Side-chain swaps in a nanobody against a Haladaptatus reactivase subunit

The starting design was a 115-residue nanobody modelled against a glycerol dehydratase reactivase beta/small subunit family protein from an unclassified Haladaptatus. All structures and binding effects described here were computed, not measured.

Target sequence: MSNTVPSLRPQILVYHHGGRCDVLDFVEYGIEEEGVPWQVERIPRDELLMVANMAAEDSRLGIGIAIGDGNPSRIVLQHERMPEEQPIFDLSSPTTTQARLLGANSARLAKRTPLKRIRE

Starting nanobody: QVQLQESGGGLVQAGGSLRLSCAASGSIVRYFPITWYRQAPGKQREWVATMSPSGRKLYASSVEGRFTLSRDNAKNTVYLQMNSLKPEDTAVYYCNLNLNGVDYWGQGTQVTVSS

The two are predicted to dock like this:
């Protein structure tokens, strides 16, 4: 009973470099709109393909997002079953609309519903 | 309630080694990222290294090749082996865990590297 940790529920994991930015906010909005739990953690590394793969492996849903707040900014959506070099989405200099769609798609991937197109 | 306790700090000459321990209450080390930070007097707290739940080990560039993470899940403990220490490594070292958006910190352990 007391050995159960409530925070171990299945969640999408979002690992971000550390700077607060609009991209992170809009990723979170997209996930929330689709109704899937997520948690944000700071991992201050720039190797975003590796970070996204790690987030997917750490996630009990098998879904991870890496966010780089450099110039240009970047977001990567990954699933645990995909090769590290072949993420589901890898967006450079995303708009807030694209970030929101990527967030929604991470939740849709968890729910196995059709993904939304992300247009430039 | 999550509690973290660092140990293993001390005074060492440059080029020496120390091993820090971060013991967590409860069996949580394998489920959450455990991060080492350090803070020198008058400076901002600096990320040092992170052990991911899947066992991946990430290091700041300033310590990569010199510091090594390991863990013992049975003891709910993460270790930081610090080799080839430099005076610039002098700081209070803290371990950190984030649980549901709340940061938990240990009290810190002092590492002093004399030249």
């Amino acid at each position: 009973m007391s050995n159960t940790v409530p925070s171990l529920r299945p969640q999408i994991l979002v690992y971000h470099h550390g700077g607060r930015c609009d991209v992170l906010d809009f990723v979170e909005y997209g996930i929330e709109e689709e109704g899937v739990p997520w948690q944000v953690e700071r991992i201050p590394r720039d190797e975003l393909l590796m970070v996204a793969n790690m987030a997917a492996e750490d996630s009990r849903l098998g879904i991870g997002i890496a966010i780089g707040d450099g110039n240009p900014s970047r977001i990567v959506l990954q699933h645990e079953r995909m090769p590290e070099e072949q993420p589901i989405f890898d967006l450079s200099s995303p708009t807030t609309t694209q970030a929101r769609l990527l967030g929604a798609n991470s939740a849709r991937l968890a729910k196995r519903t059709p993904l939304k197109r992300i247009r430039e | 309630q999550v509690q973290l306790q660092e140990s293993g700090g001390g005074l060492v000459q440059a080029g020496g080694s120390l091993r820090l321990s971060c013991a967590a209450s409860g069996s949580i080390v394998r489920y959450f990222p455990i991060t080492w930070y350090r803070q020198a007097p008058g400076k901002q707290r600096e990320w040092v290294a992170t052990m991911s739940p899947s066992g991946r080990k990430l290091y700041a560039s300033s310590v990569e090749g010199r510091f090594t993470l390991s863990r013992d899940n049975a003891k709910n403990t993460v270790y930081l082996q610090m080799n080839s220490l430099k005076p610039e490594d002098t700081a209070v070292y803290y371990c950190n865990l984030n649980l549901n958006g709340v940061d938990y910190w240990g009290q810190g352990t002092q590492v002093t590297v004399s030249s």

Residues are numbered sequentially along each chain, not by an antibody scheme. In the nanobody's CDR2 loop, S52 rested on target M54, P53 and S54 met target D58, and L58 lay against target R45, M50 and M54. Binder R56 touched target M54, hydrogen-bonded to target N53 and formed salt bridges with target E57 and E84. Elsewhere, Y31 and F32 in CDR1 leaned on target L8, framework W47 covered target P44 and R45, and N98 in CDR3 met target E41.

1. The swaps L99G and N100Y in CDR3 lowered predicted affinity relative to the start. Leucine had made no lasting contact, and glycine only grazed the target. Tyrosine replaced faint contacts with packing and a hydrogen bond to target R9. That apparent gain did not explain the decline, though glycine may have loosened the loop. The start remained the working design.

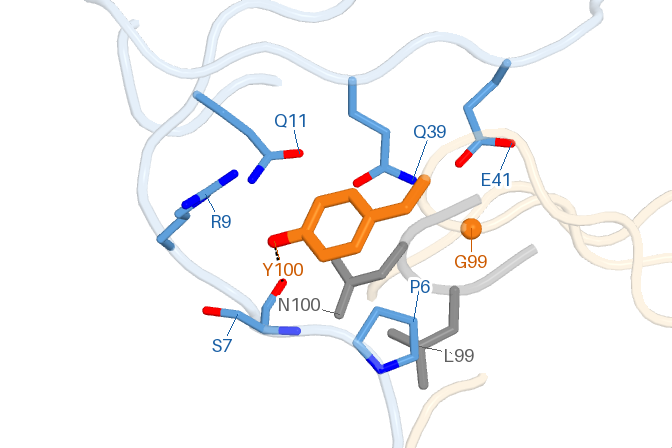
N100Y and L99G near target R9, Q39 and E41, with old side chains gray, new ones orange and target residues blue. Only one of the repeated predictions is pictured each time, with dashes for its possible hydrogen bonds; only those that persist from model to model count as bonds in the text.

2. Combining P53R, S54A and N98I gave a variant that ranked lower. Arginine reached beyond proline's contact with target D58 to touch target L13 and pair with target E41, while isoleucine added packing on target R42. Alanine kept the backbone hydrogen bond to target D58 but lacked serine's hydroxyl bond. That loss may have contributed, but no swap was tested alone.

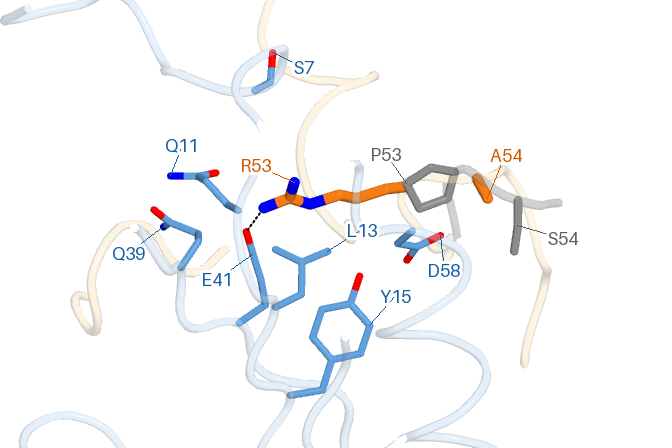
P53R and S54A beside target L13, E41 and D58.

3. With S54G and R56S in CDR2, predicted affinity fell sharply. No reliable binding arrangement emerged, so there were no new contacts to interpret. The swaps removed the hydroxyl that had bonded to target D58 and the positive charge that had paired with target E57 and E84, plausibly weakening the loop's hold on this acidic patch.

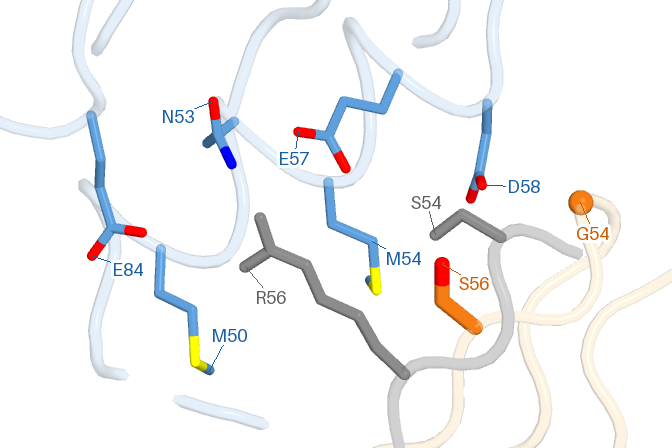
R56S and S54G with target N53, M54, E57, D58 and E84.

4. F32A and P53H left the ranking about level. The nanobody shifted, and alanine lost phenylalanine's contact with target L8. Where proline had touched target D58, histidine lay against target S7, Q39 and E41, with a backbone hydrogen bond to the last. Binder R56 gained a salt bridge to target D58. Gains and losses may have cancelled, and neither swap was kept.

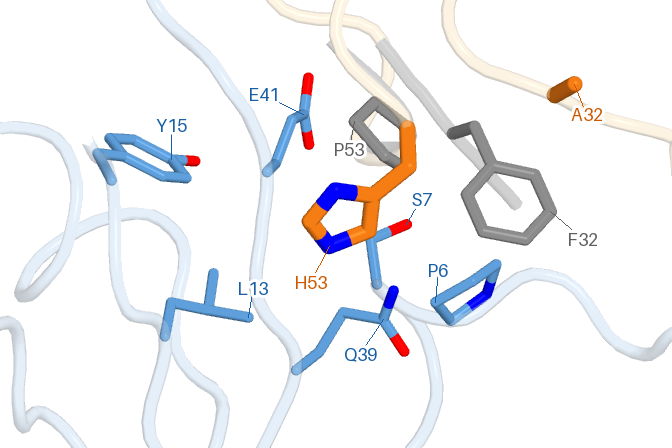
P53H and F32A near target S7, Q39 and E41, with the old binder laid onto the new pose.

5. The variant carrying P33N, P53R and L58I was predicted to bind far better. Binder P33 had only brushed target Y15, whereas asparagine hydrogen-bonded to target Y15 and E41. Arginine kept the contact with target D58, adding packing on target L13 and a salt bridge to target E41. Isoleucine stayed against target M50 and M54 but exchanged target R45 for the nonpolar I43. Binder S52 also gained a hydrogen bond to target D58. Better matching of both polar and greasy surfaces probably helped, though the credit belonged to the set. This became the working design.

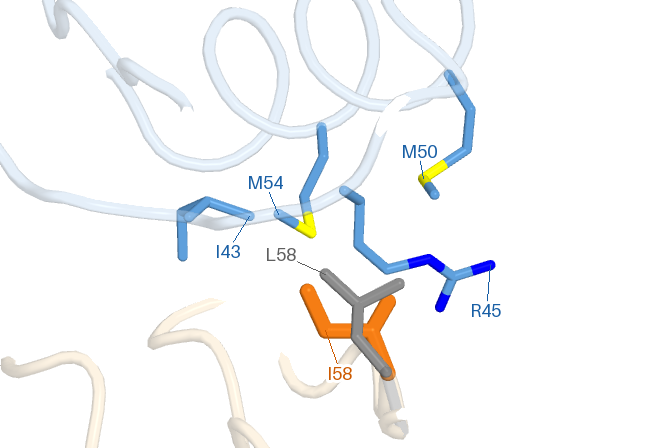
L58I among target I43, R45, M50 and M54.

6. The calculation strongly disfavored N33F, R56K and L99D, and could not place this variant with confidence. Phenylalanine could not reproduce asparagine's hydrogen bonds to target Y15 and E41. Lysine kept the charge that had paired with target E57 but had less reach, and aspartate added a charge where leucine had skimmed target S7. Any of these could have contributed.

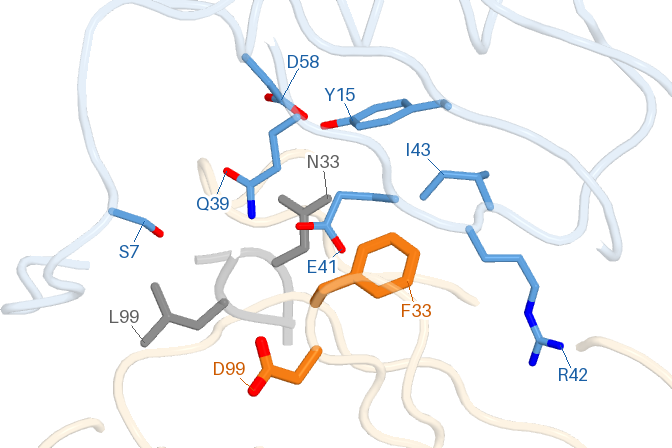
N33F and L99D with target S7, Y15 and E41.

7. Predicted affinity rose with N98I and G101N in CDR3. Isoleucine retained the backbone hydrogen bond to target Q39 and extended its packing from target E41 to Q39. Asparagine bonded to the backbone of target V40, where glycine had made no stable contact. Binder Y37 gained a hydrogen bond and binder D103 a salt bridge, both with target R42, although binder N33 lost its bond to target E41. CDR3 seemed to fit this target strand more closely, and both swaps entered the working design.

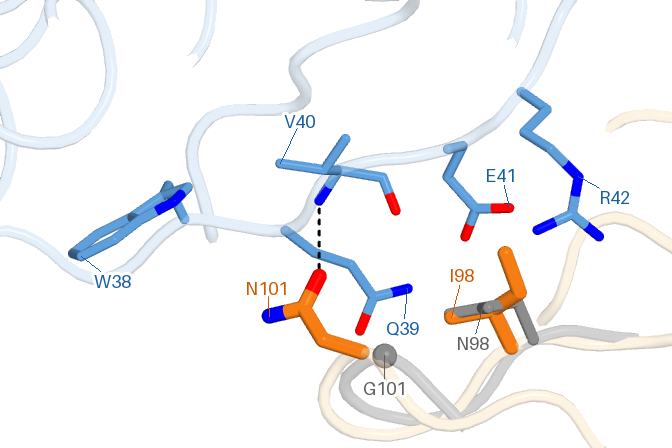
N98I and G101N along target Q39, V40, E41 and R42.

8. A trial of G26D, S52I and S54R ranked far below the working design. Binder position 26 went from marginal contact to nothing lasting. Both serines had hydrogen-bonded to target D58, but isoleucine merely rested on target M54, and arginine lay against target E57 and D58 without a salt bridge. Replacing both small donors with bulky groups probably suited that aspartate poorly.

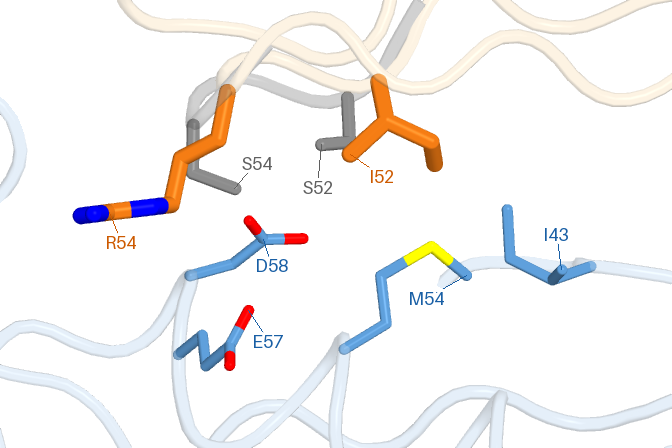
S54R and S52I beside target M54, E57 and D58.

9. After N33I and S54T, the nanobody was predicted to bind worse. Threonine preserved serine's contacts with target D58, but isoleucine could only press against target Y15, where asparagine had made a hydrogen bond. Binder T50 and I58 also lost their packing on target I43. The contacts pointed toward the swap at 33 without isolating it.

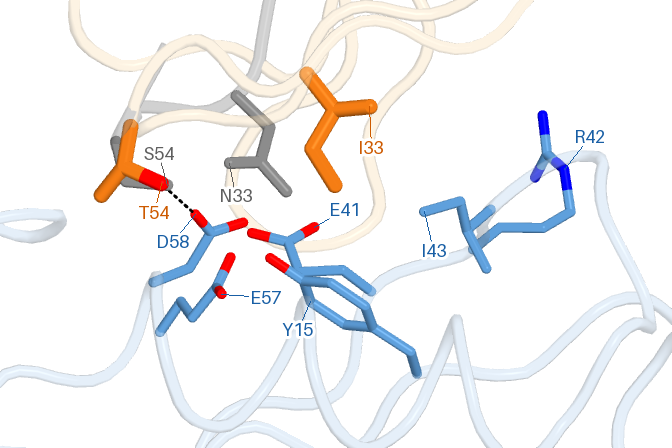
N33I and S54T with target Y15, I43 and D58.

10. G26Q, S52T and S54I brought a large fall in predicted affinity. Glutamine found no steady partner, threonine only grazed target I43, and isoleucine lay against target P6 and D58. The serines' hydrogen bonds to target D58 disappeared, the nanobody shifted, and binder N33 lost its bond to target Y15. This suggested that the serine pair helped position CDR2.

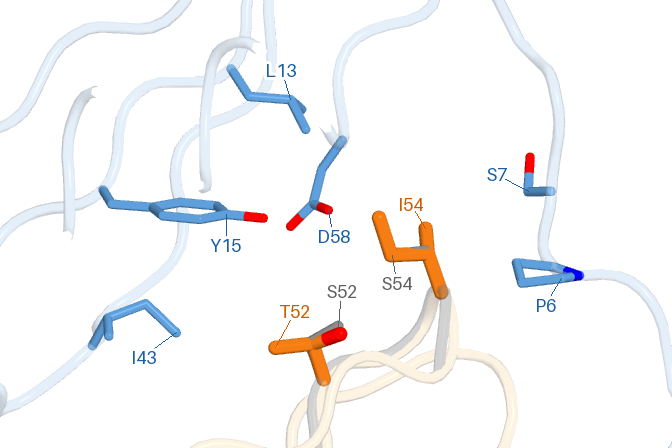
S54I and S52T near target P6, I43 and D58, with the old binder superimposed on the new pose.

11. Predicted affinity was essentially unchanged by Y31F and S54V. Phenylalanine sat on target V5 as tyrosine had, suggesting that the hydroxyl mattered little. Valine still touched target D58 but gave up serine's hydrogen bonds. Those bonds thus appeared dispensable here, with a compact replacement and binder S52 still present. The working design stayed as it was.

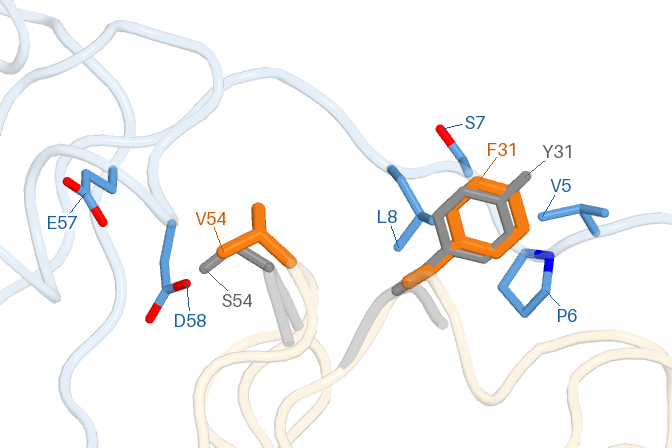
Y31F and S54V with target V5 and D58.

12. Together, S54N, I58Y and N96Y ranked much lower. Asparagine at 54 still hydrogen-bonded to target D58, while tyrosine at 58 touched target M50 and M54 instead of I43 and M54. Tyrosine at 96 lost a faint contact with target R42, and binder Y37 and D103 lost their bonds to that arginine. The large rings may have disturbed the surrounding fit.

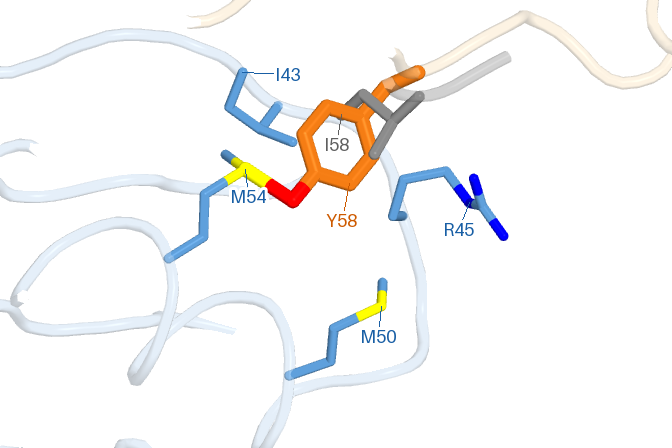
I58Y among target I43, R45, M50 and M54.

13. The reversions R53P and I98N, joined by N100D, were heavily disfavored by the calculation. Proline gave up arginine's salt bridge to target E41 and its packing on target L13. In a shifted pose, asparagine at 98 moved from target Q39 and E41 to R42, and aspartate bonded to target Q39 and V40. The new hydrogen bonds apparently could not offset the losses.

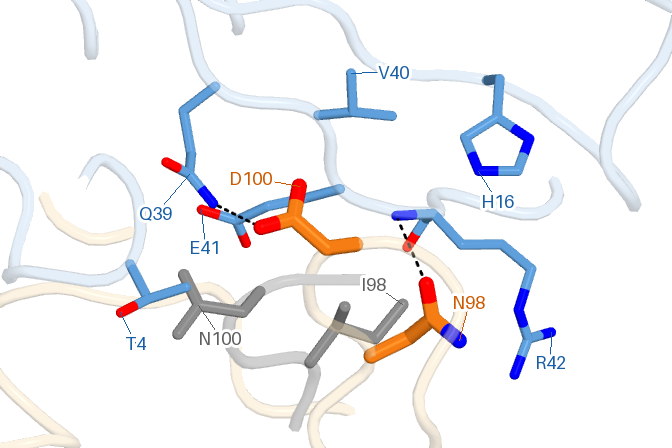
I98N and N100D near target Q39, V40 and R42, with the old binder laid onto the new pose.

14. Predicted binding was far worse with N33K and N100M. Lysine traded the hydrogen bond to target Y15 for packing and a salt bridge to target E41. Methionine made only glancing contacts, without the earlier backbone bond to target Q39. Binder S52 also lost its bond to target D58, so the added charge pair seemed to come at the expense of the wider network.

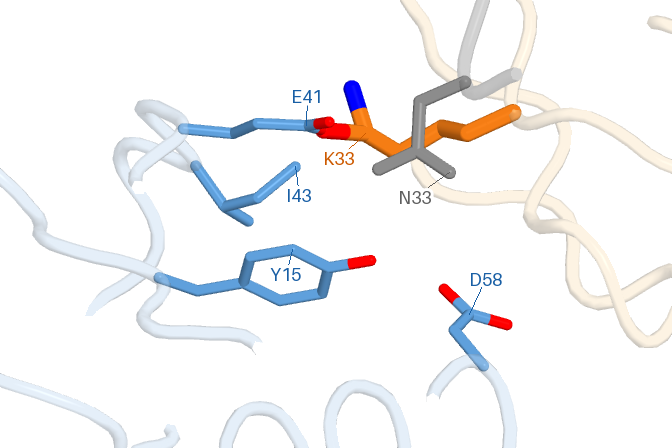
N33K beside target Y15, E41, I43 and D58.

15. N33W with N101V sent predicted affinity steeply down. There was no dependable pose to explain why. The asparagines had hydrogen-bonded to target Y15 and the backbone of target V40, respectively. Tryptophan may have been too large for the first site, and valine's side chain could not form a hydrogen bond at the second.

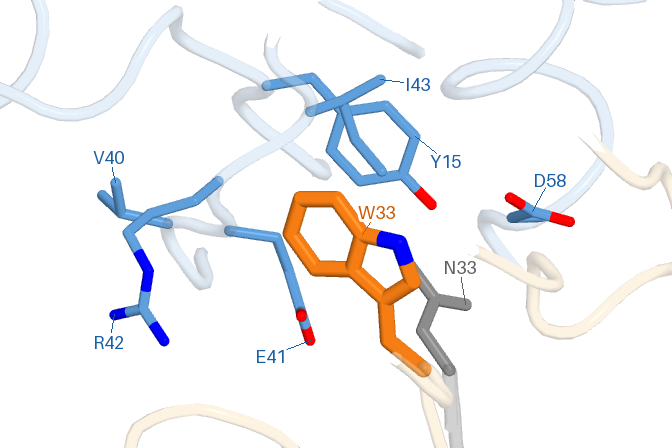
N33W near target Y15 and E41, with the variant laid onto the earlier design's pose.

16. The combination of I28S, T50G and L99G ranked far lower, and its placement on the target was uncertain. Binder I28 and L99 had scarcely touched the target, whereas binder T50 had rested on target I43. Losing that contact, or making the loops more flexible with glycines, could have accounted for the drop.

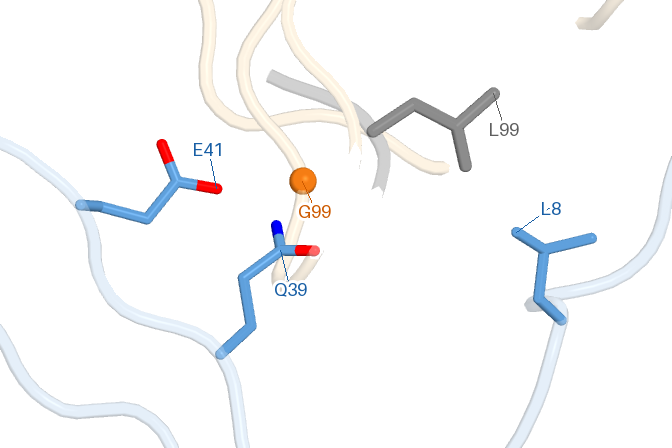
L99G near target L8, Q39 and E41, with the variant superimposed on the earlier design's pose.

17. With I98N and N101D, the design was predicted to bind much worse. Asparagine at 98 again left target Q39 and E41 for R42. Aspartate formed a salt bridge with target R20 in place of the bond to target V40's backbone, and binder T50 and I58 came away from target I43. The new partners may have drawn CDR3 out of its earlier alignment.

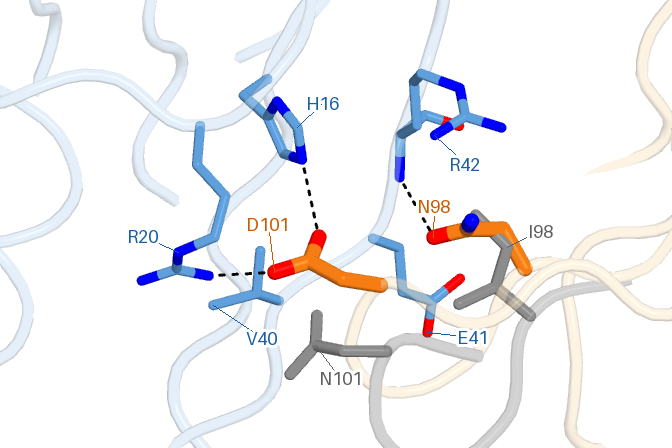
I98N and N101D near target R20, V40 and R42, with the old binder laid onto the new pose.

The best design overall came from trial 7. It carried P33N, P53R, L58I, N98I and G101N, and was predicted to bind far better than the start.

Final nanobody: QVQLQESGGGLVQAGGSLRLSCAASGSIVRYFNITWYRQAPGKQREWVATMSRSGRKIYASSVEGRFTLSRDNAKNTVYLQMNSLKPEDTAVYYCNLILNNVDYWGQGTQVTVSS

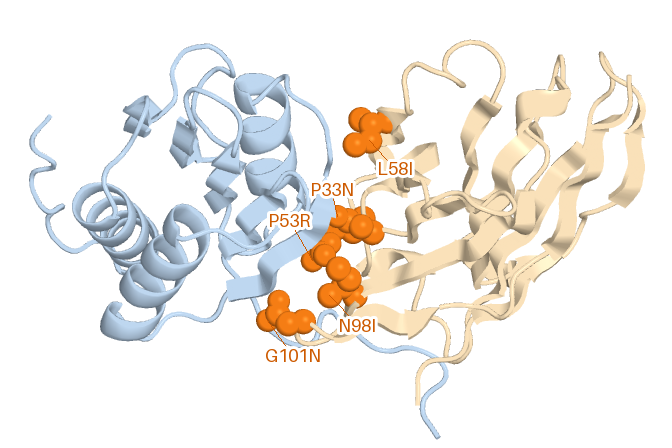
The final complex, with the target pale blue, the binder pale orange and side chains that differ from the start as orange spheres.

Against this target, the predictions favored a CDR2 that combined positive charge, small polar groups and compact packing. Binder R53 paired with target E41, and binder R56 with target E57. Binder S52 and S54 hydrogen-bonded to target D58, although valine was tolerated at 54 alongside Y31F. Binder T50 and I58 covered target I43, and framework W47, which was never varied, lay on target P44 and R45.

Along the target's strands, the calculation preferred a small polar asparagine at binder 33 for target Y15, a branched nonpolar isoleucine at binder 98 against target Q39 and E41, and a neutral asparagine at binder 101 for the backbone of target V40. Binder Y37 and D103 held target R42.

The predictions argued against bulky, nonpolar or positively charged replacements for binder N33, replacing binder S52 and S54 together, and putting glycine at binder 50, 54 or 99. A new salt bridge was no guarantee of better predicted binding when existing contacts were lost. Because every trial combined swaps, these preferences were best supported as sets.